Designing a minibinder against an Archaeoglobi hydrogenase chaperone

The target is a HypC/HybG/HupF family chaperone from Archaeoglobi, one of a group of small proteins that help assemble hydrogenases.

Target sequence: MCWGVPAVVREIEGEFAEIDYGDGVPRKVIIGIAEERLKRGDLVIVHAGVVISKLSYEDASKTAEMLRDIAATAGEASELLEHYERILRLSNDLGDRE

The binder is a helical protein of 84 residues.

Starting sequence: SKSLEELLEEAAKSKEAVLRFLKALEEKFKEKGLFENPAKAMVFILIASILIDVYKKYGEEKLREILKVMKKYIKERLEKILNQ

Co-folded model of the target and the binder:
Amino acid sequence: MCWGVPAVVREIEGEFAEIDYGDGVPRKVIIGIAEERLKRGDLVIVHAGVVISKLSYEDASKTAEMLRDIAATAGEASELLEHYERILRLSNDLGDRE
Amino acid sequence: SKSLEELLEEAAKSKEAVLRFLKALEEKFKEKGLFENPAKAMVFILIASILIDVYKKYGEEKLREILKVMKKYIKERLEKILNQ
Repeated sequence: MCWGVPAVVREIEGEFAEIDYGDGVPRKVIIGIAEERLKRGDLVIVHAGVVISKLSYEDASKTAEMLRDIAATAGEASELLEHYERILRLSNDLGDRE
Repeated sequence: SKSLEELLEEAAKSKEAVLRFLKALEEKFKEKGLFENPAKAMVFILIASILIDVYKKYGEEKLREILKVMKKYIKERLEKILNQ
């Protein structure tokens, strides 16, 4: 139950971003931050159709690591873990991660 | 009064101890203006929502088990955020 929902940038067009929540379906949202460095593959936080923040890949990876440990303890993967796994994978596929 | 680290160590004892930790964490985030940054605010929201959802879904004993695995992540993440 997050304040915003993490997603991946597929494309930037003016004041709009085409984002993907990891399901392969692009959605058009408004860029609500003064961030000139958004690019294909970046992780973002989206709330109410607006990009409200950039999310570092490192922070998202550490969150996924914690969620994997929780899943091992609980005996099942959460929807949240599955979401993070999809966006991290998509970010890697779309971005230049060097 | 007890530090955040002391409250985190005690949080494994009961749901009431978890709530004390979360309250103190919220107050620290407010004090440092951290809720003004959505990415940093998300850290608090993730920690709180996961602990609450785990309690609701699995109960107090499972919450204590899960908190043990979360402690390392929580400590590392908070050290990074609070020392910036």

The site on the target spans helices, strands and loops. Its helical part mixes nonpolar residues (Met66, Leu67, Ile70, Leu80) with polar and charged ones (Asp59, Lys62, Thr63, Glu65, Asp69, Thr73). The target's strands supply Pro6, Ile45 and Ile52 to Lys54, and its loops include Trp3, Leu55 and Glu76. The binder faces this surface with its third and fourth helices.

Every structure and every effect on binding here is computed, not measured. Each step makes one or more substitutions in the baseline, the best design so far, and they are carried forward only where stated. Target residues are marked as such, and all others belong to the binder.

1. Problem: What happens with asparagine in place of Ala39 and lysine in place of Tyr58 in helix 3, plus valine in place of Ile66 in helix 4? Solution: Predicted affinity falls sharply. Lys58 forms a salt bridge to target Glu76, where tyrosine offers both a hydrogen bond and packing against target Ala74. Val66 trades target Ile70 for target Ala74, and Asn39 meets target Leu55. The whole binder shifts, and no single substitution can be blamed.

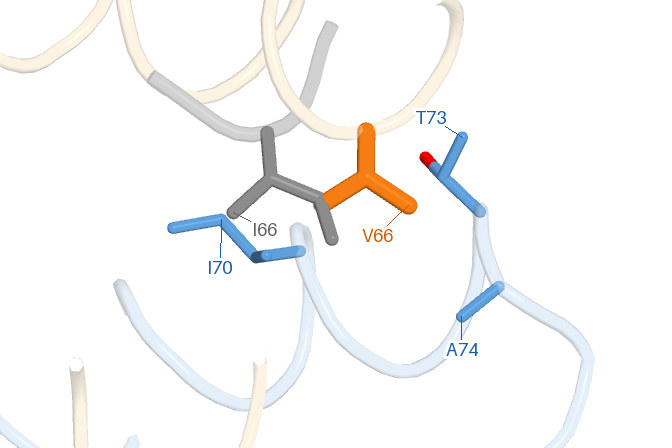
Valine (orange, new) in place of Ile66 (gray, old), with target Ile70, Thr73 and Ala74 in blue. In every panel, a dashed line is a polar contact in that particular model; the text goes by what most predictions agree on, which may be fewer bonds.

2. Problem: What comes of leucine in place of Ile45 in helix 3 and asparagine in place of Glu65 in helix 4? Solution: The pair is predicted to be tolerated, with no clear gain, and is not kept. Leucine rests against target Trp3 as isoleucine does, and position 65 only grazes target Thr73 either way. Elsewhere, new contacts with target Ala74 may offset the loss of the salt bridge from Arg77 to target Asp59.

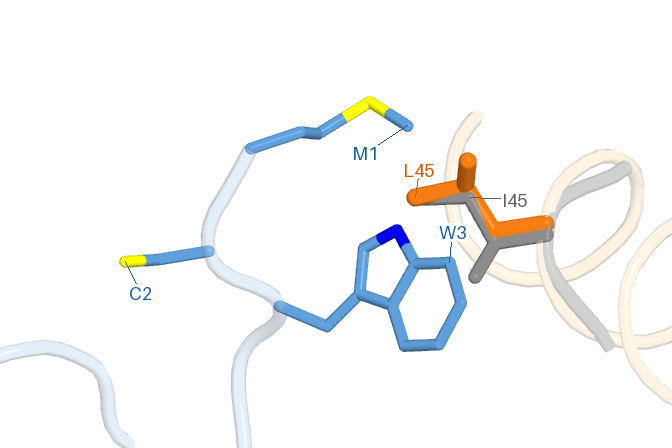
Leucine in place of Ile45, with target Met1, Cys2 and Trp3.

3. Problem: How does isoleucine in place of Leu46, in helix 3, fare? Solution: It is predicted to be harmful. Leucine only brushes target Thr63, Leu80 and Tyr84, whereas isoleucine packs against the first two. Meanwhile Ile50 exchanges target Leu80 for target Ile70. These contacts do not readily explain the decline.

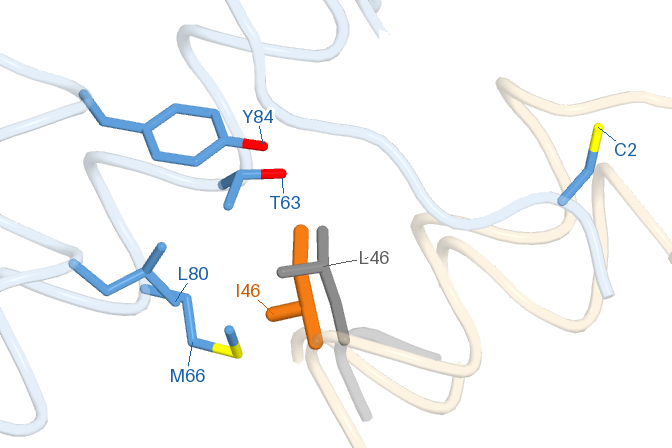
Isoleucine in place of Leu46, with target Thr63, Leu80 and Tyr84.

4. Problem: What follows from valine in place of Ala39 and, in helix 4, histidine in place of Arg77? Solution: The pair is predicted to be very damaging. Valine firms up a faint contact with target Ile45, but histidine loses arginine's salt bridge to target Asp59 and finds no lasting partner. Its shorter, mostly neutral side chain is a plausible cause, though the two effects are not separated.

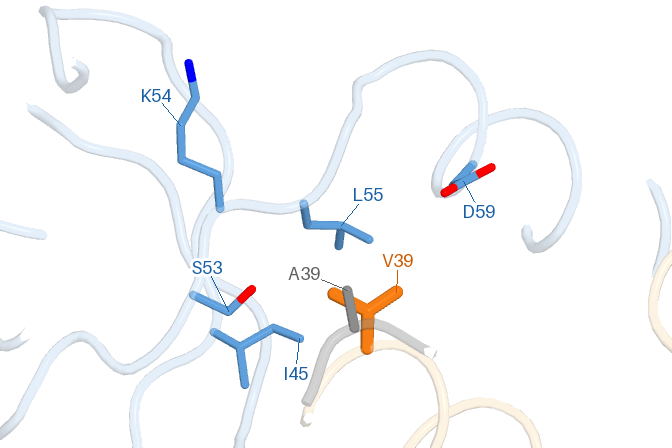
Valine in place of Ala39, with target Ile45, Ser53 and Lys54.

5. Problem: What does aspartate in place of Tyr73, in helix 4, do? Solution: Predicted affinity drops steeply, and the binder can no longer be placed reliably. Tyrosine lies across target Lys62, Thr63 and Met66 and hydrogen-bonds to the threonine. Aspartate probably lacks the reach and surface to do the same, and it brings negative charge to a helix with several acidic residues.

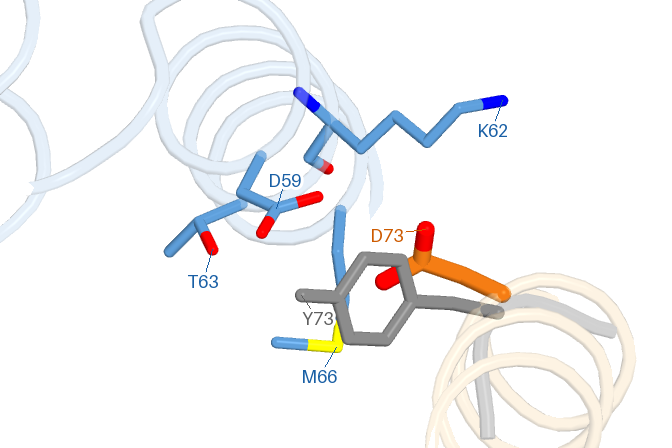
Aspartate in place of Tyr73, laid onto the baseline's pose, with target Asp59, Lys62, Thr63 and Met66.

6. Problem: What is the effect of asparagine in place of Ala39 on its own? Solution: Predicted affinity rises, and this design becomes the baseline. Alanine hardly reaches the target, while asparagine hydrogen-bonds to target Ser53 and the backbone of target Lys54. An amide can both donate and accept hydrogen bonds, which likely suits this strand. Nearby, Met42 moves from target Pro6 to target Leu55. The loss in step 1 therefore seems to depend on the other substitutions made there.

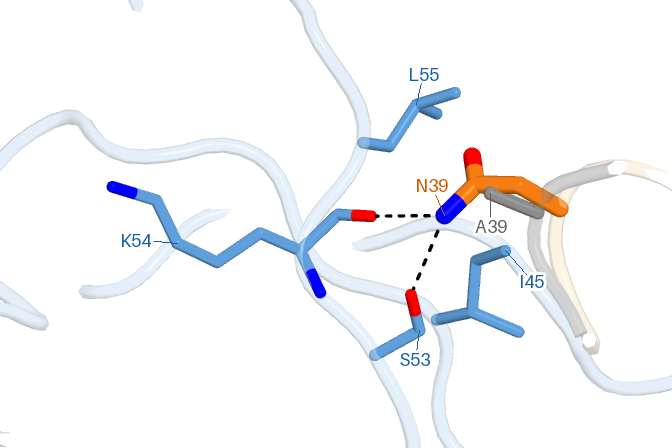
Asparagine in place of Ala39, with target Ser53, Lys54 and Leu55.

7. Problem: What results from alanine in place of Asn39, proline in place of Glu76 and aspartate in place of Arg77? Solution: Together they are predicted to be very harmful, leaving no dependable model of the complex. Alanine cannot make the strand hydrogen bonds, and aspartate puts a like charge where arginine pairs with target Asp59. Glu76 only skims target Lys62, but proline may distort helix 4. Any of these could contribute.

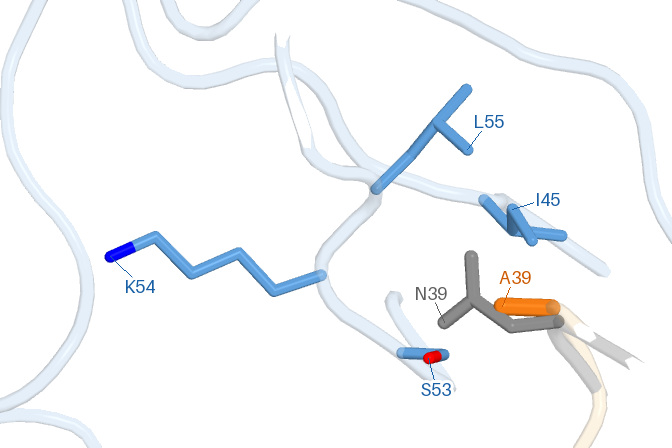
Alanine in place of Asn39, with target Ser53, Lys54 and Leu55.

8. Problem: How do leucine in place of Met42 and threonine in place of Ile45, both in helix 3, fare? Solution: The pair is predicted to be advantageous and joins the baseline. Leucine keeps methionine's contacts with target Ile45 and Leu55, while threonine largely lets go of target Trp3. The unchanged Leu46 now settles against target Thr63 and Tyr84. Helix 3 may be better seated, but neither substitution can claim the gain alone.

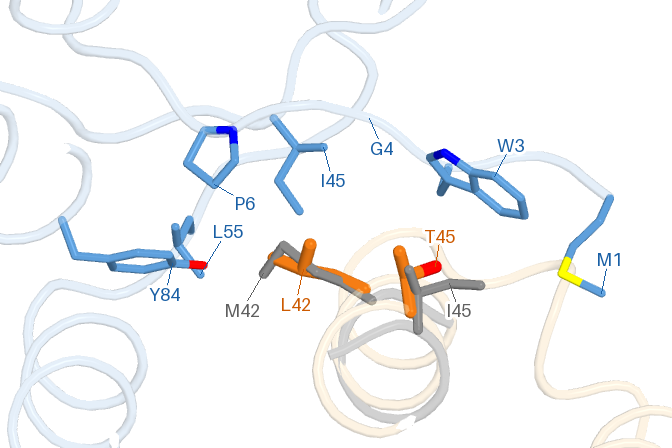
Leucine in place of Met42 and threonine in place of Ile45, with target Trp3, Ile45 and Leu55.

9. Problem: What about methionine in place of Leu42, isoleucine in place of Leu46 and arginine in place of Lys57, all in helix 3? Solution: Predicted affinity falls a long way. Position 42 trades target Leu55 for target Pro6, and position 46 loses target Leu80 and Tyr84. Arginine, despite its charge, does not retain lysine's salt bridge to target Glu76. These losses may add up.

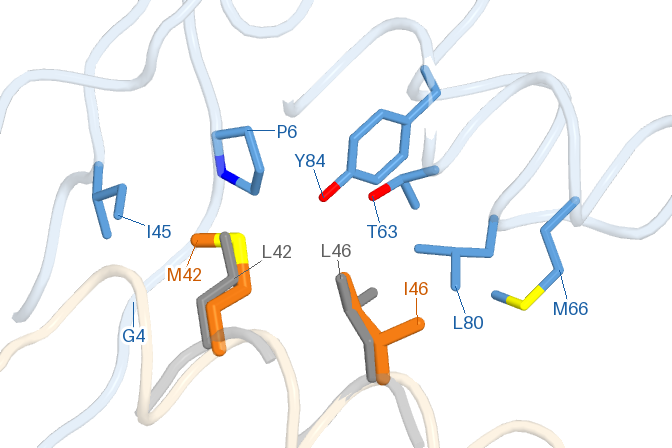
Methionine in place of Leu42 and isoleucine in place of Leu46, with target Pro6, Ile45 and Thr63.

10. Problem: What happens with tryptophan in place of Leu42, lysine in place of Tyr58 and tyrosine in place of Glu65? Solution: The set is predicted to be severely damaging, and no trustworthy arrangement emerges. Tryptophan may be too bulky for leucine's spot against target Ile45 and Leu55, and lysine removes a ring that rests on target Ala74 and Glu76. Position 65 has little contact to lose. The individual costs are unknown.

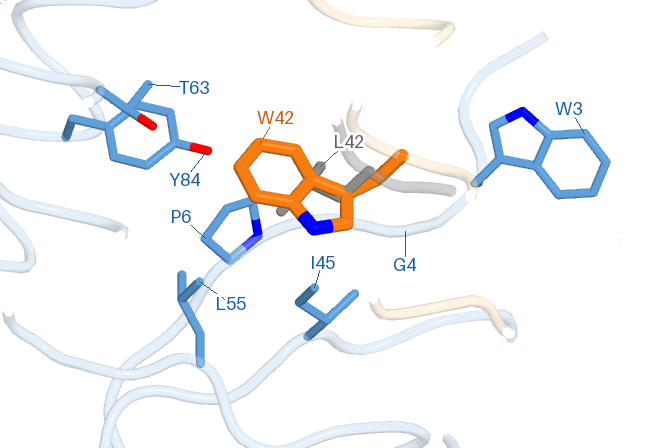
Tryptophan in place of Leu42, with target Pro6, Ile45 and Leu55.

11. Problem: What comes of lysine in place of Thr45 and isoleucine in place of Leu46? Solution: The pair is predicted to be harmless but no real improvement, so the baseline stands. Lysine restores packing against target Trp3, presumably through its long hydrocarbon stem. Isoleucine keeps target Thr63 but gives up target Leu80 and Tyr84. Gain and loss may cancel.

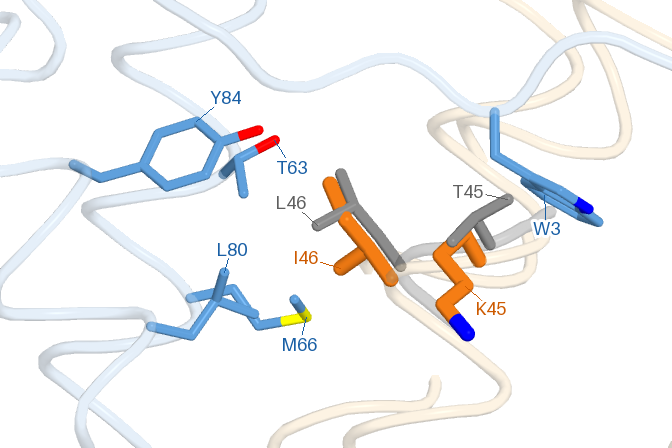
Lysine in place of Thr45 and isoleucine in place of Leu46, with target Trp3, Thr63 and Leu80.

12. Problem: What does phenylalanine in place of Tyr73 do? Solution: Predicted affinity falls sharply. In this baseline, tyrosine packs along target Glu65, Met66 and Asp69 and hydrogen-bonds to both acidic residues. Phenylalanine retains only target Met66, and Arg77 also loses a hydrogen bond to target Thr63. The side chains differ by just a hydroxyl, which appears to hold the ring in position.

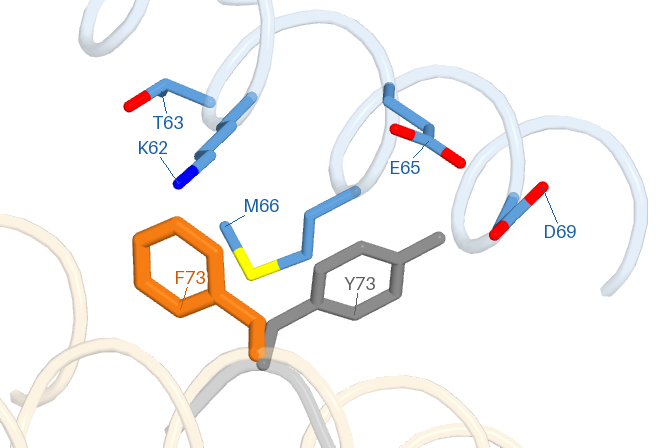
Phenylalanine in place of Tyr73, with target Glu65, Met66 and Asp69.

13. Problem: What follows from lysine in place of Thr45, isoleucine in place of Leu46 and phenylalanine in place of Arg77? Solution: The combination is predicted to be helpful, and all three enter the baseline. Lys45 and Ile46 contact target Trp3 and Thr63 as in step 11, so comparison with that step points to Phe77. It exchanges arginine's hydrogen bond to target Thr63 for packing against target Lys62 and Met66, whose long side chains likely make a good bed for a ring. The binder's Glu76 also gains a salt bridge to target Lys62.

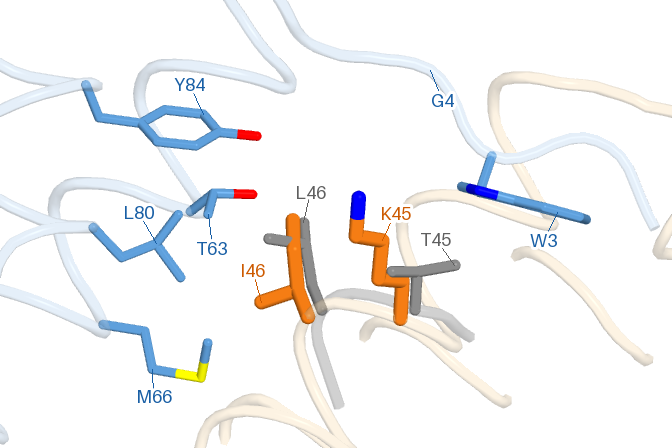
Lysine in place of Thr45 and isoleucine in place of Leu46, with target Trp3, Gly4 and Thr63.

14. Problem: How does phenylalanine in place of Tyr73 fare with Phe77 beside it? Solution: It is again predicted to be harmful, though less so than in step 12. Both hydrogen bonds vanish, and the ring keeps target Met66 while losing target Lys62, Glu65 and Asp69. The salt bridge from Glu76 goes too. The neighboring ring seems unable to make up for the hydroxyl.

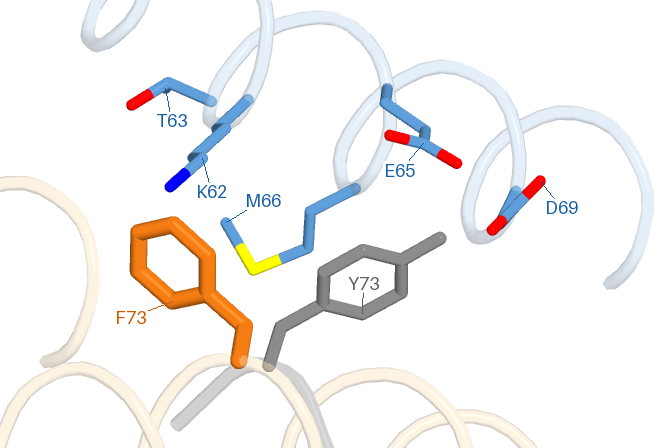
Phenylalanine in place of Tyr73, with target Lys62, Glu65, Met66 and Asp69.

15. Problem: What is the effect of asparagine in place of Val69, in helix 4? Solution: It is predicted to be very damaging. Valine packs against target Asp69, whereas asparagine hydrogen-bonds to target Thr73 instead, and Leu42 loses touch with target Leu55. One new hydrogen bond probably cannot repay the lost packing and the cost of stripping water from an amide.

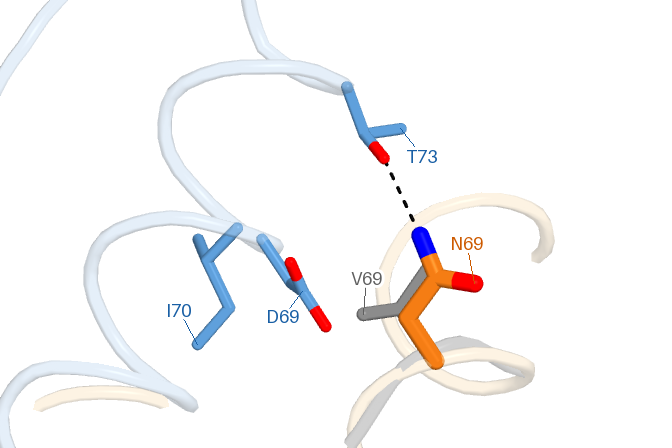
Asparagine in place of Val69, with target Asp69, Ile70 and Thr73.

16. Problem: What about arginine in place of Met70, in helix 4? Solution: Predicted affinity falls steeply, and the binder's position becomes uncertain. Methionine lies against target Ile70, on the nonpolar part of the target helix. A larger, charged side chain is likely hard to accommodate there.

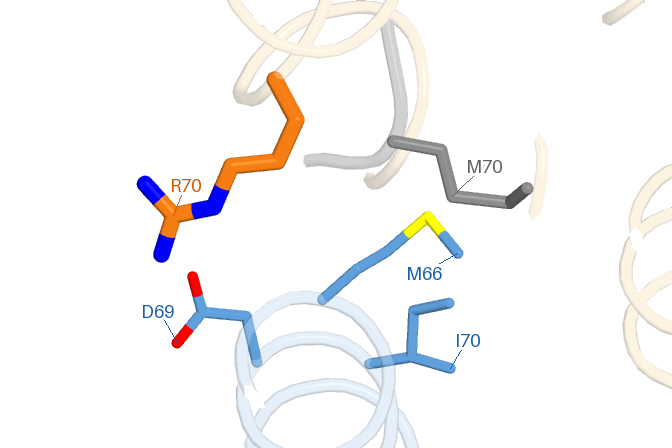
Arginine in place of Met70, laid onto the baseline's pose, with target Met66, Asp69 and Ile70.

17. Problem: What results from serine in place of Lys62, histidine in place of Val69 and aspartate in place of Glu76, all in helix 4? Solution: The set is predicted to be very harmful, with no reliable bound structure. Serine may fall short of the backbone of target Thr73, to which lysine hydrogen-bonds, and aspartate may not reach target Lys62. Histidine could crowd target Asp69. These explanations cannot be told apart here.

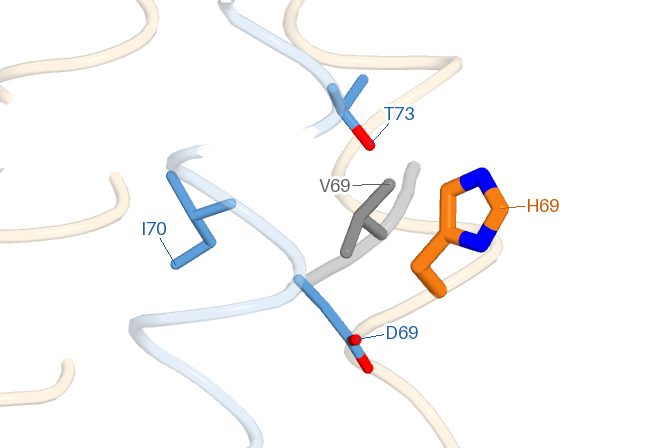
Histidine in place of Val69, with target Asp69, Ile70 and Thr73.

18. Problem: What happens with histidine in place of Asn39 and phenylalanine in place of Tyr73? Solution: Predicted affinity falls greatly. Histidine leans on target Leu55 and Asp59 but lacks asparagine's hydrogen bonds to the strand. Phenylalanine keeps target Lys62 and Met66 without bonding to target Glu65 or Asp69, and Leu42 comes away from target Ile45 and Leu55. The drop exceeds that in step 14, suggesting that histidine adds its own cost.

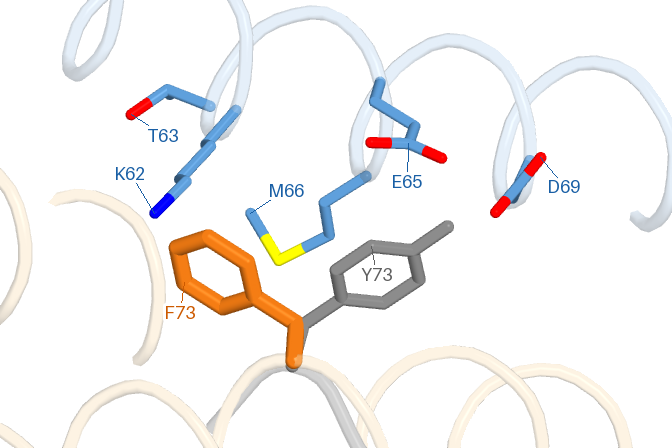
Phenylalanine in place of Tyr73, with target Lys62, Glu65, Met66 and Asp69.

The best design overall comes from step 13 and is predicted to bind far better than the start. It differs from the start by carrying Asn39, Leu42, Lys45, Ile46 and Phe77.

Final sequence: SKSLEELLEEAAKSKEAVLRFLKALEEKFKEKGLFENPNKALVFKIIASILIDVYKKYGEEKLREILKVMKKYIKEFLEKILNQ

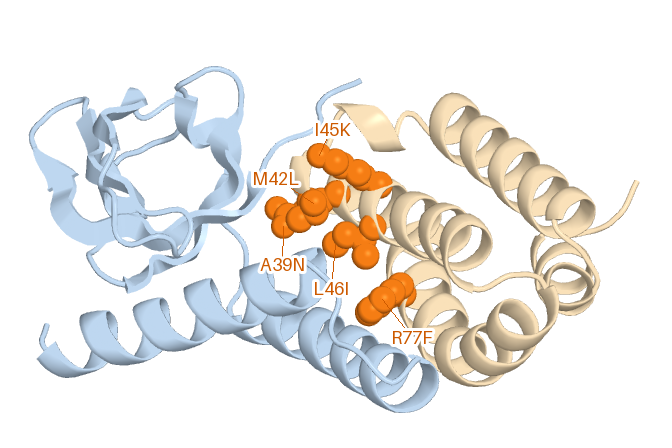
The final complex, with the target pale blue, the binder pale orange and side chains that differ from the start as orange spheres.

On helix 3, the predictions favor asparagine at position 39, hydrogen-bonded to target Ser53 and the backbone of target Lys54, and a medium-sized nonpolar residue such as leucine at 42, against target Pro6, Ile45 and Leu55. Position 45, beside target Trp3, accepts varied side chains. Isoleucine at 46 is present in the best design but is predicted to be harmful when tried alone. Ile50 covers target Leu67 and Ile70, and Tyr58 reaches target Ala74 and Glu76, though neither is tested in isolation.

On helix 4, the predictions favor nonpolar side chains at 66, 69 and 70, around target Asp69, Ile70 and Thr73. They favor tyrosine at 73, for both its ring and its hydrogen bonds to target Glu65 and Asp69, and phenylalanine at 77, against target Lys62 and Met66. Salt bridges from Glu76 to target Lys62 and from Lys80 to target Asp59 flank these rings.

The predictions argue against removing the hydroxyl at 73 or putting polar or charged groups at 69 and 70. Less certainly, since these appear only in combinations, they also disfavor histidine at 39, tryptophan at 42, lysine at 58, proline at 76, and histidine or aspartate at 77.